A Nanobody Against a Bacterial Carboxypeptidase Regulatory-Like Domain

A phenylalanine stands on a helix near the end of the target chain, beside a sheet that carries both hydrophobic and charged side chains. This is the site under study on a carboxypeptidase regulatory-like domain-containing protein from the bacterial candidate phyla. All structures here are models, and every gain, loss or retention of binding is computed rather than measured.

The target sequence is: MTAKWARALAFCIAGLALASTATAEHEVFYRYVVLGYVKDVKGTPLRGVTVEVIREKTGFSYLAETDGEGFYVIVSRLGDESAGERLRVKAESQSTTIVARFDPQNHALERGTRLDFLGKKAVERPTWFASTLKRFLAR

The starting nanobody is: QVQLVESGGGLVQPRGSLRLSCAASGFTFDILLISWYRQAPGKEREMVSTIFLARGLKNYSDSVKGRFTISRDNAKNTVYLHMNSLKPEDTAVYYCNAVTKTSEPWGQGTQVTVSS

Structure prediction before any mutation:
Amino acid sequence: MTAKWARALAFCIAGLALASTATAEHEVFYRYVVLGYVKDVKGTPLRGVTVEVIREKTGFSYLAETDGEGFYVIVSRLGDESAGERLRVKAESQSTTIVARFDPQNHALERGTRLDFLGKKAVERPTWFASTLKRFLAR
Amino acid sequence: QVQLVESGGGLVQPRGSLRLSCAASGFTFDILLISWYRQAPGKEREMVSTIFLARGLKNYSDSVKGRFTISRDNAKNTVYLHMNSLKPEDTAVYYCNAVTKTSEPWGQGTQVTVSS
């Protein structure tokens, strides 16, 4: 015999971006990447470690787990207005604060930093960010 | 050159489950990562989860960690968002976005409604 049928009508939320957007910058520049390695005091990679990036301004946070090389990568939502925002980064029992430094008018480069947790130290290596990201994406 | 099509949205009751699909076509070998975003009425679009095609590393927003899982099927060029323990706060239009070597295309969006 006949089965009962679905009844729901999907709504599309009508976006009115056209009405208010004019020629404003697109939101494509809305992320900040934090990546790096987590290793113990002997330099051994620590896998399965939860790393958390917390926007201090809003309390929103993002999580990832390290892989077999101890590597993690976290994408967070920070737009042009967030240049200079403080981020707290936690791994295991360690916590450190970094500043999201970028030129908000430069929309050509990926934004982010490298932050390594090496034993009991957190070491930010911003000049190594781009090369580390490139090697990771090429694999 | 890369096109994304979302599917799998719908009306679901609280504590229910749903699987969203993001099917990629075109020059898919150029894709570096795929993300799910969502936007509720009157709110900013927020990142939900990202998968990097290299080594399959994943991250999640705090609001969905433990309830949502991102995965991919390389044979089908499709990324999934498995949503469990759904709450009314998860009601939004869900979009997939890719970062490729040359572009950052968006899909058209799929509505998820969690009835209260």

Numbering runs sequentially along each chain, not by an antibody scheme. The phenylalanine is target F136, and the nanobody's CDR2 gathers around it with F52, A54, R55 and L57. CDR1 touches target L137, CDR3 reaches target R31, and the framework lies along the sheet. Each candidate is compared with the parent sequence, the best design up to that point.

The first candidate changes R to I at position 55, and predicted affinity falls sharply. R55 forms salt bridges with target D67 and E69 and rests against F136. Isoleucine cannot pair with these acids, which may be why no reliable binding mode emerges.

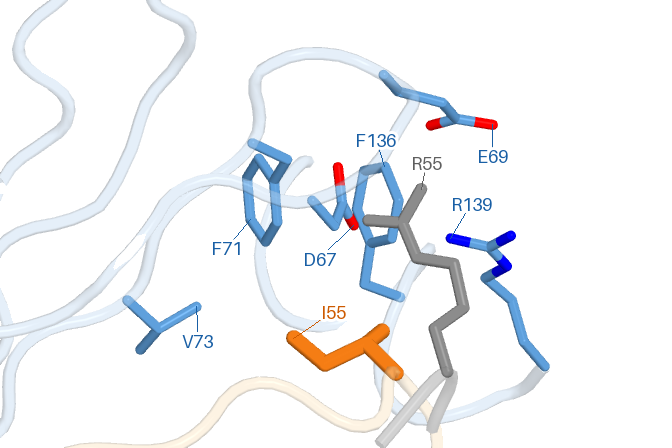
R to I at position 55 near target D67, E69 and F136, with the old side chain gray, the new one orange and target residues blue. Dashes in these pictures mark polar contacts in a single prediction; some don't hold up in repeat predictions, and the text doesn't count them.

Next come N to P at position 59 and E to D at position 104. The pair is far inferior by the score and cannot be placed with confidence. N59 in CDR2 touches target A64, while E104 in CDR3 pairs with target R31. Proline restricts the backbone and aspartate shortens the acid's reach, so either could be responsible.

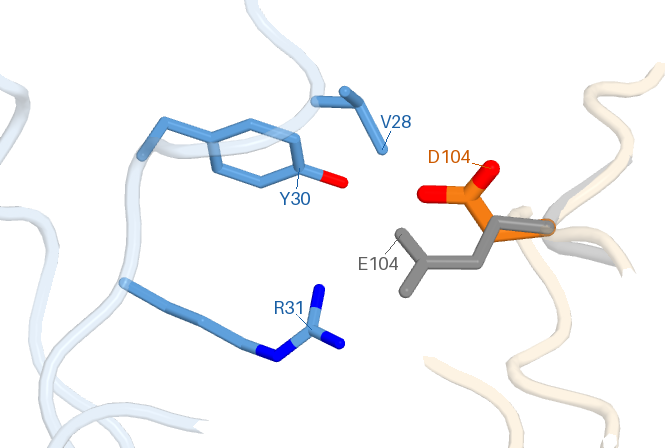
E to D at position 104, overlaid on the parent pose near target Y30 and R31.

With A to R at position 54 and L to V at position 57, the nanobody underperforms badly in silico. R54 trades alanine's contact with target F136 for hydrogen bonds to the backbone of L137 and A138. V57 keeps F136 but loses leucine's contacts with target D67, F71 and V73, and the pose moves. The new bonds may not repay the lost packing, though the substitutions are not separated.

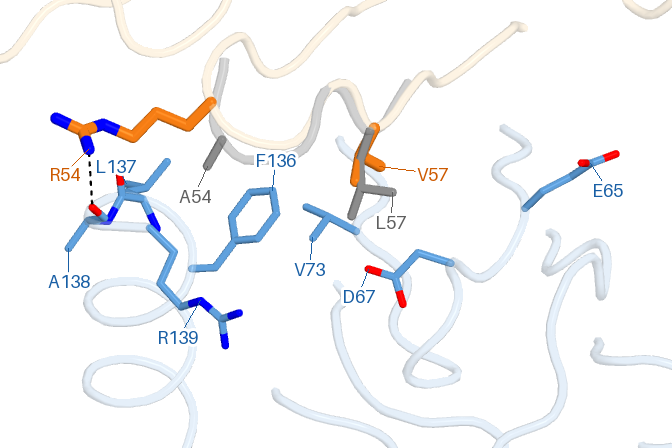
A to R at position 54 and L to V at position 57, with target V73, F136, L137 and A138.

Substituting R to Y at position 55 lowers predicted affinity steeply and leaves the pose uncertain. A tyrosine ring could in principle lie against target F136, but it offers no positive charge to D67 and E69.

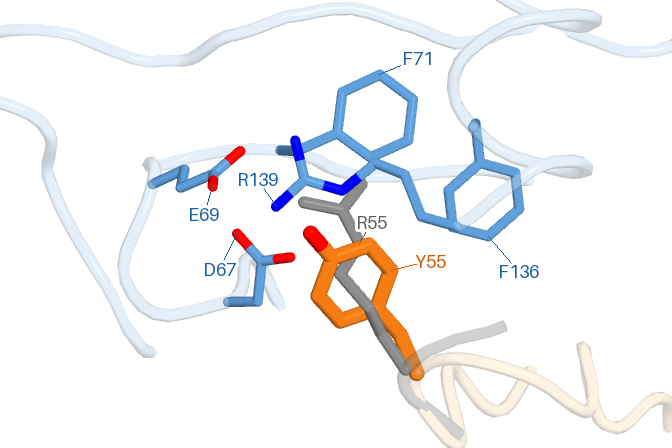
R to Y at position 55, overlaid on the parent pose near target D67, E69 and F136.

The candidate with F to T at position 52 is much inferior by the score, with no dependable pose. F52 spans target V73 and V75 on the sheet and F136 on the helix. Threonine is probably too small and polar to cover this greasy patch.

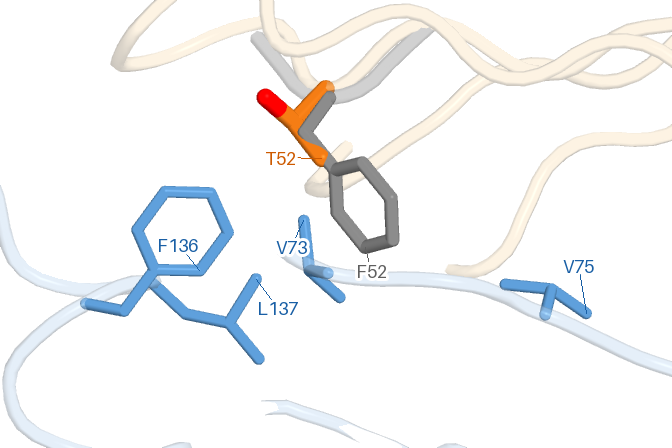
F to T at position 52, overlaid on the parent pose near target V73, V75 and F136.

After R to L at position 55, predicted affinity drops a long way and the model finds no convincing complex. Branched and aromatic replacements have fared alike, suggesting that arginine's pairing with the target's acids matters more than its packing on F136.

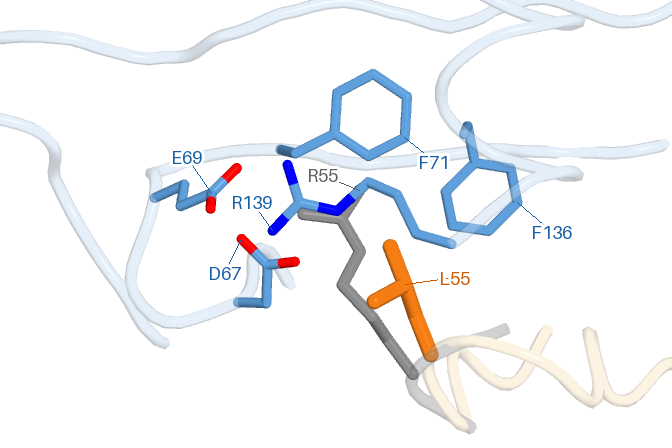
R to L at position 55, overlaid on the parent pose near target D67, E69 and F136.

Combining A to L at position 54 with E to L at position 104 gives a candidate that underperforms severely in silico. Leucine might crowd target F136 at the first position, and it removes the charge facing target R31 at the second. With no trustworthy pose, the blame cannot be divided.

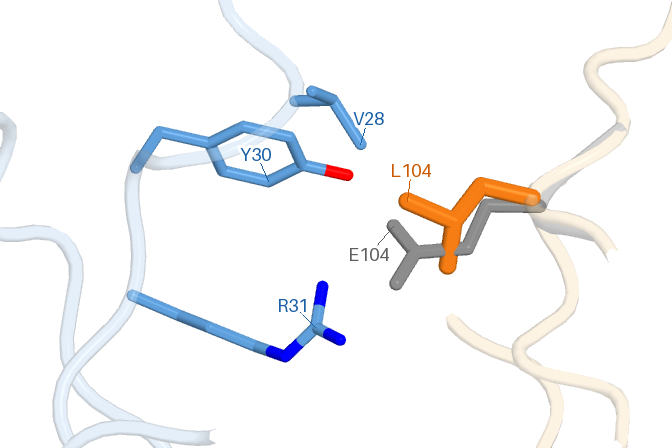
E to L at position 104, overlaid on the parent pose near target Y30 and R31.

Changing L to Y at position 32 and S to G at position 103 leaves predicted affinity about level. Tyrosine in CDR1 leans on target L137 as leucine does, and neither residue at position 103 in CDR3 makes lasting contact. Binder A54 newly touches target R139, but without a gain the starting design remains the parent sequence.

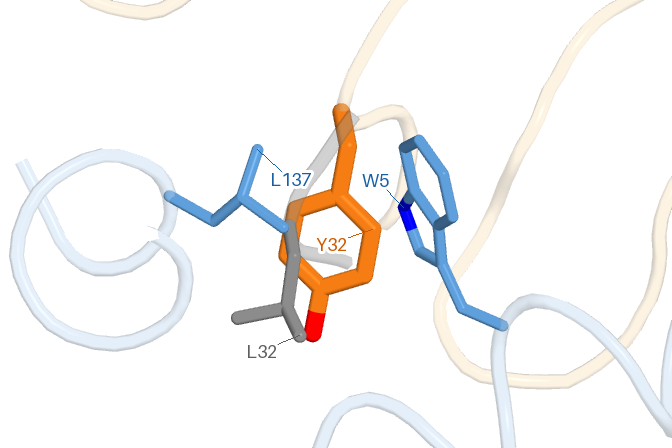
L to Y at position 32, with target W5 and L137.

The substitution L to W at position 57 is inferior by the score. Tryptophan retains leucine's contacts with target D67, F71, V73 and F136 and adds a hydrogen bond to D67. The pose shifts, however, hinting that the double ring is too bulky for this space.

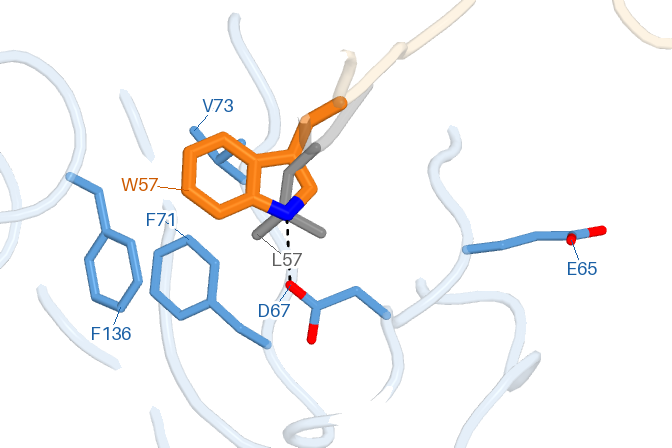
L to W at position 57 among target D67, F71, V73 and F136.

For L to G at position 57 together with E to M at position 104, predicted affinity falls heavily and no pose is well supported. Glycine removes the side chain that sits among target F71, V73 and F136, and methionine cannot form the salt bridge to target R31. Either loss might suffice.

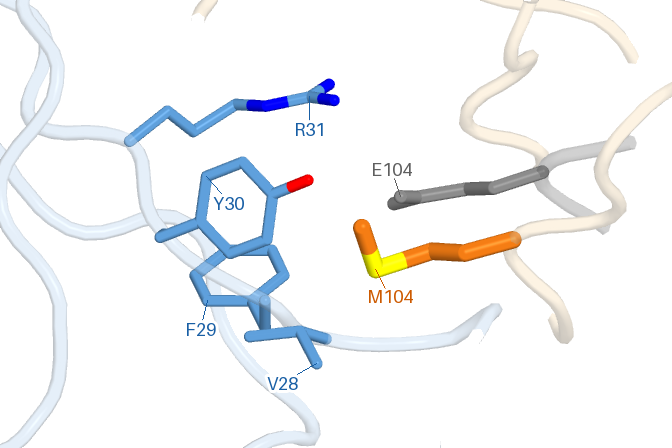
E to M at position 104, with target V28, Y30 and R31.

The candidate carrying L to F at position 57 outperforms the parent sequence in silico. Phenylalanine keeps leucine's partners and also reaches target Y72, although binder R55 loses contact with F136 and binder N59 with A64. A single nonpolar ring seems to fill this largely aromatic space better than leucine, without tryptophan's bulk. The F57 design becomes the parent sequence.

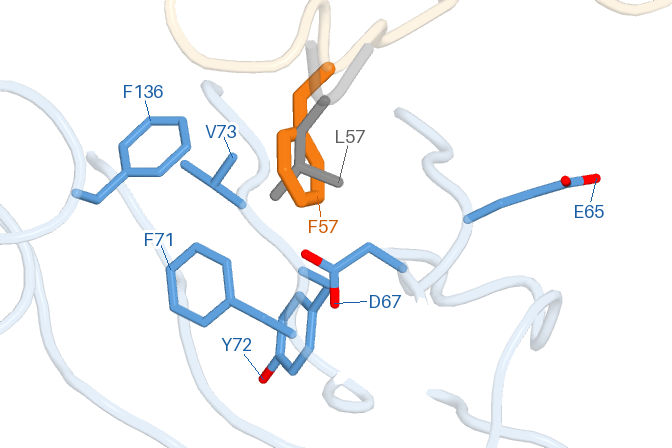
L to F at position 57 among target D67, F71, Y72, V73 and F136.

On this background, A to L at position 54 with F to Y at position 57 is far inferior by the score. L54 contacts target A138 and R139 instead of F136. Y57 hydrogen-bonds to target D67 but loses Y72, the pose shifts, and binder R55 gives up its salt bridge to D67. The hydroxyl may compete with arginine for that acid, but the larger residue at position 54 could equally cause the disruption.

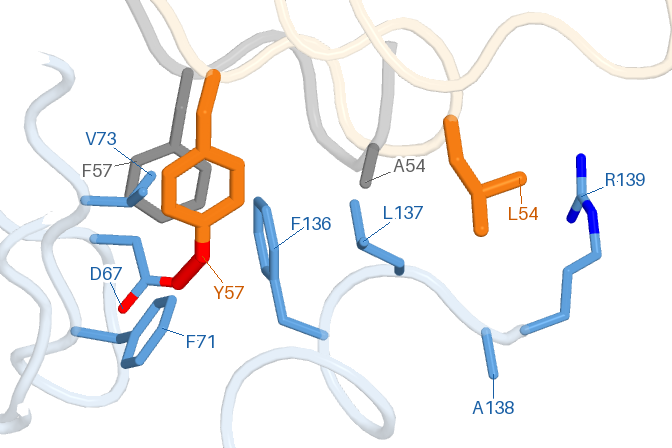
A to L at position 54 and F to Y at position 57, with target D67, F136, A138 and R139.

Introducing V to F at position 99 in CDR3 brings a large fall in predicted affinity. Valine touches target R31, and phenylalanine touches both R31 and E110. The nanobody repositions, and its R55 regains target F136. These contacts do not explain the decline.

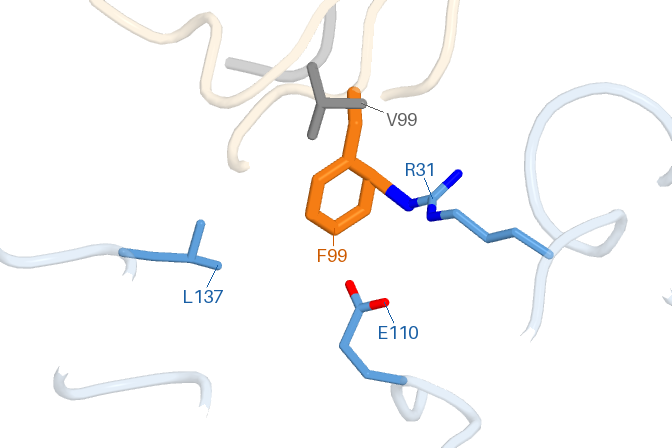
V to F at position 99, with target R31, E110 and L137.

A candidate with R to D at position 55 and V to D at position 99 underperforms by a wide margin in silico, and its placement is unresolved. D99 could conceivably pair with target R31, but D55 puts a negative charge where arginine faced target D67 and E69. Earlier results make position 55 the likelier cause, without clearing position 99.

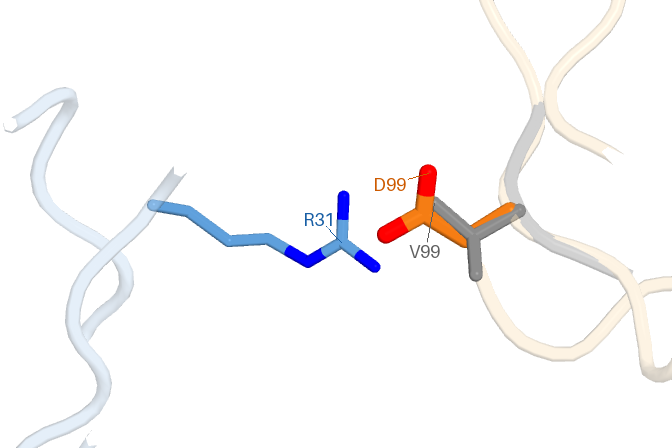
V to D at position 99, overlaid on the parent pose near target R31.

Predicted affinity falls with K to N at position 58. Both CDR2 side chains only graze target L63 and A64, yet the pose changes: binder A54 leaves target F136, and binder N59 loses a hydrogen bond to the V73 backbone. The effect may be indirect, acting through the shape of CDR2.

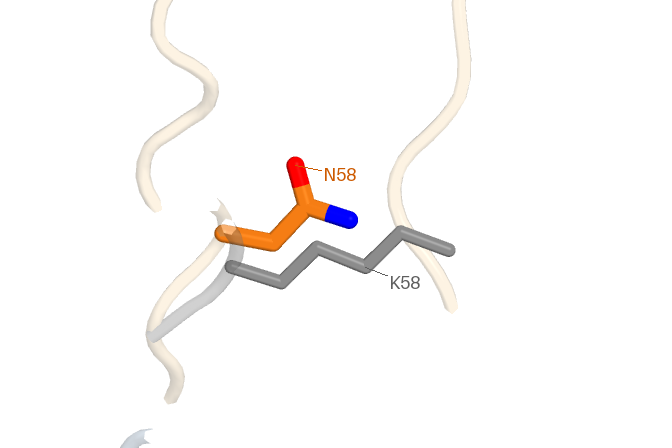
K to N at position 58, with no target residue near enough to be drawn.

The pairing of L to M at position 32 and F to V at position 57 is greatly inferior by the score and yields no credible pose. Methionine might preserve the contact with target L137, whereas valine probably underfills the space beside target F71, V73 and F136. Neither is tested alone.

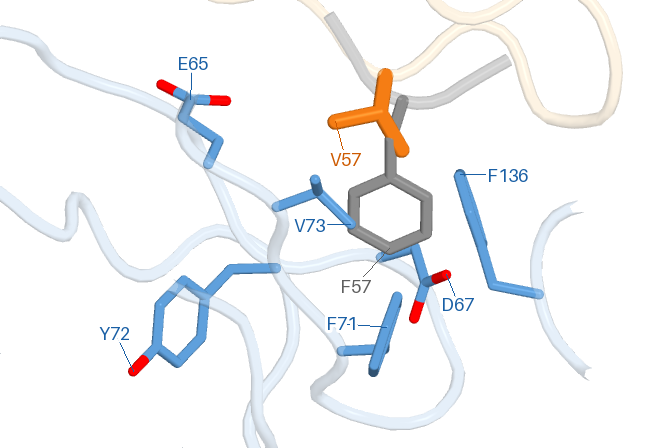
F to V at position 57 among target F71, Y72, V73 and F136.

With L to D at position 32 and V to F at position 99, predicted affinity rises. D32 still touches target L137 and adds a salt bridge to R31, despite the like charge of E110 nearby. F99 rests on R31. The pose adjusts, bringing binder M47 against target F60 and the backbones of binder S49 and T50 into hydrogen bonds with target Y62. Since F99 alone does poorly, D32 makes the difference on that background, perhaps by holding R31 in place. Whether D32 would help without F99 is unknown. Both substitutions are kept.

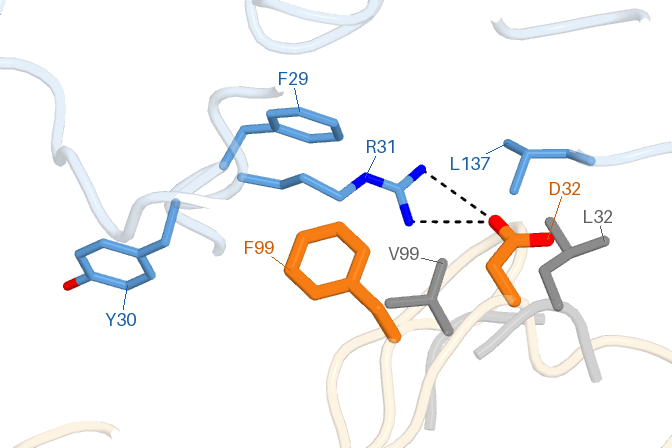
L to D at position 32 and V to F at position 99, with target Y30, R31 and L137.

This candidate, carrying D32, F57 and F99, is the best overall. It far outperforms the starting nanobody in silico, and its interface is modelled with confidence.

The final sequence is: QVQLVESGGGLVQPRGSLRLSCAASGFTFDIDLISWYRQAPGKEREMVSTIFLARGFKNYSDSVKGRFTISRDNAKNTVYLHMNSLKPEDTAVYYCNAFTKTSEPWGQGTQVTVSS

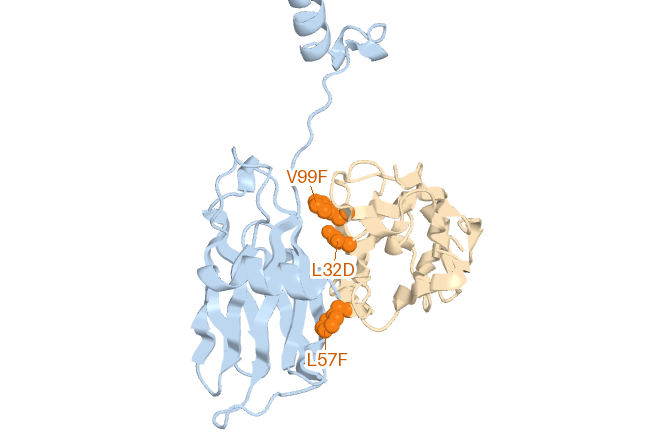
The final complex, with the target pale blue, the nanobody pale orange and side chains that differ from the start as orange spheres.

The predictions favor a binder that covers target F71, V73, V75 and F136 with phenylalanines at positions 52 and 57, and keeps arginine at position 55 to meet target D67. At target R31, they favor aspartate at position 32 together with phenylalanine at position 99. Alanine at position 54 and glutamate at position 104, which ends up paired with target R77, are sensible to retain, although they are only ever changed alongside other residues. In the final model, binder M47, T50, N59, Y60 and D62 add packing and hydrogen bonds along the sheet.

The predictions disfavor losing the positive charge at position 55, threonine at 52, tryptophan and probably small residues at 57, asparagine at 58, and phenylalanine at 99 without its accompanying aspartate. Around target F136, a close nonpolar fit appears to be worth more than an extra hydrogen bond.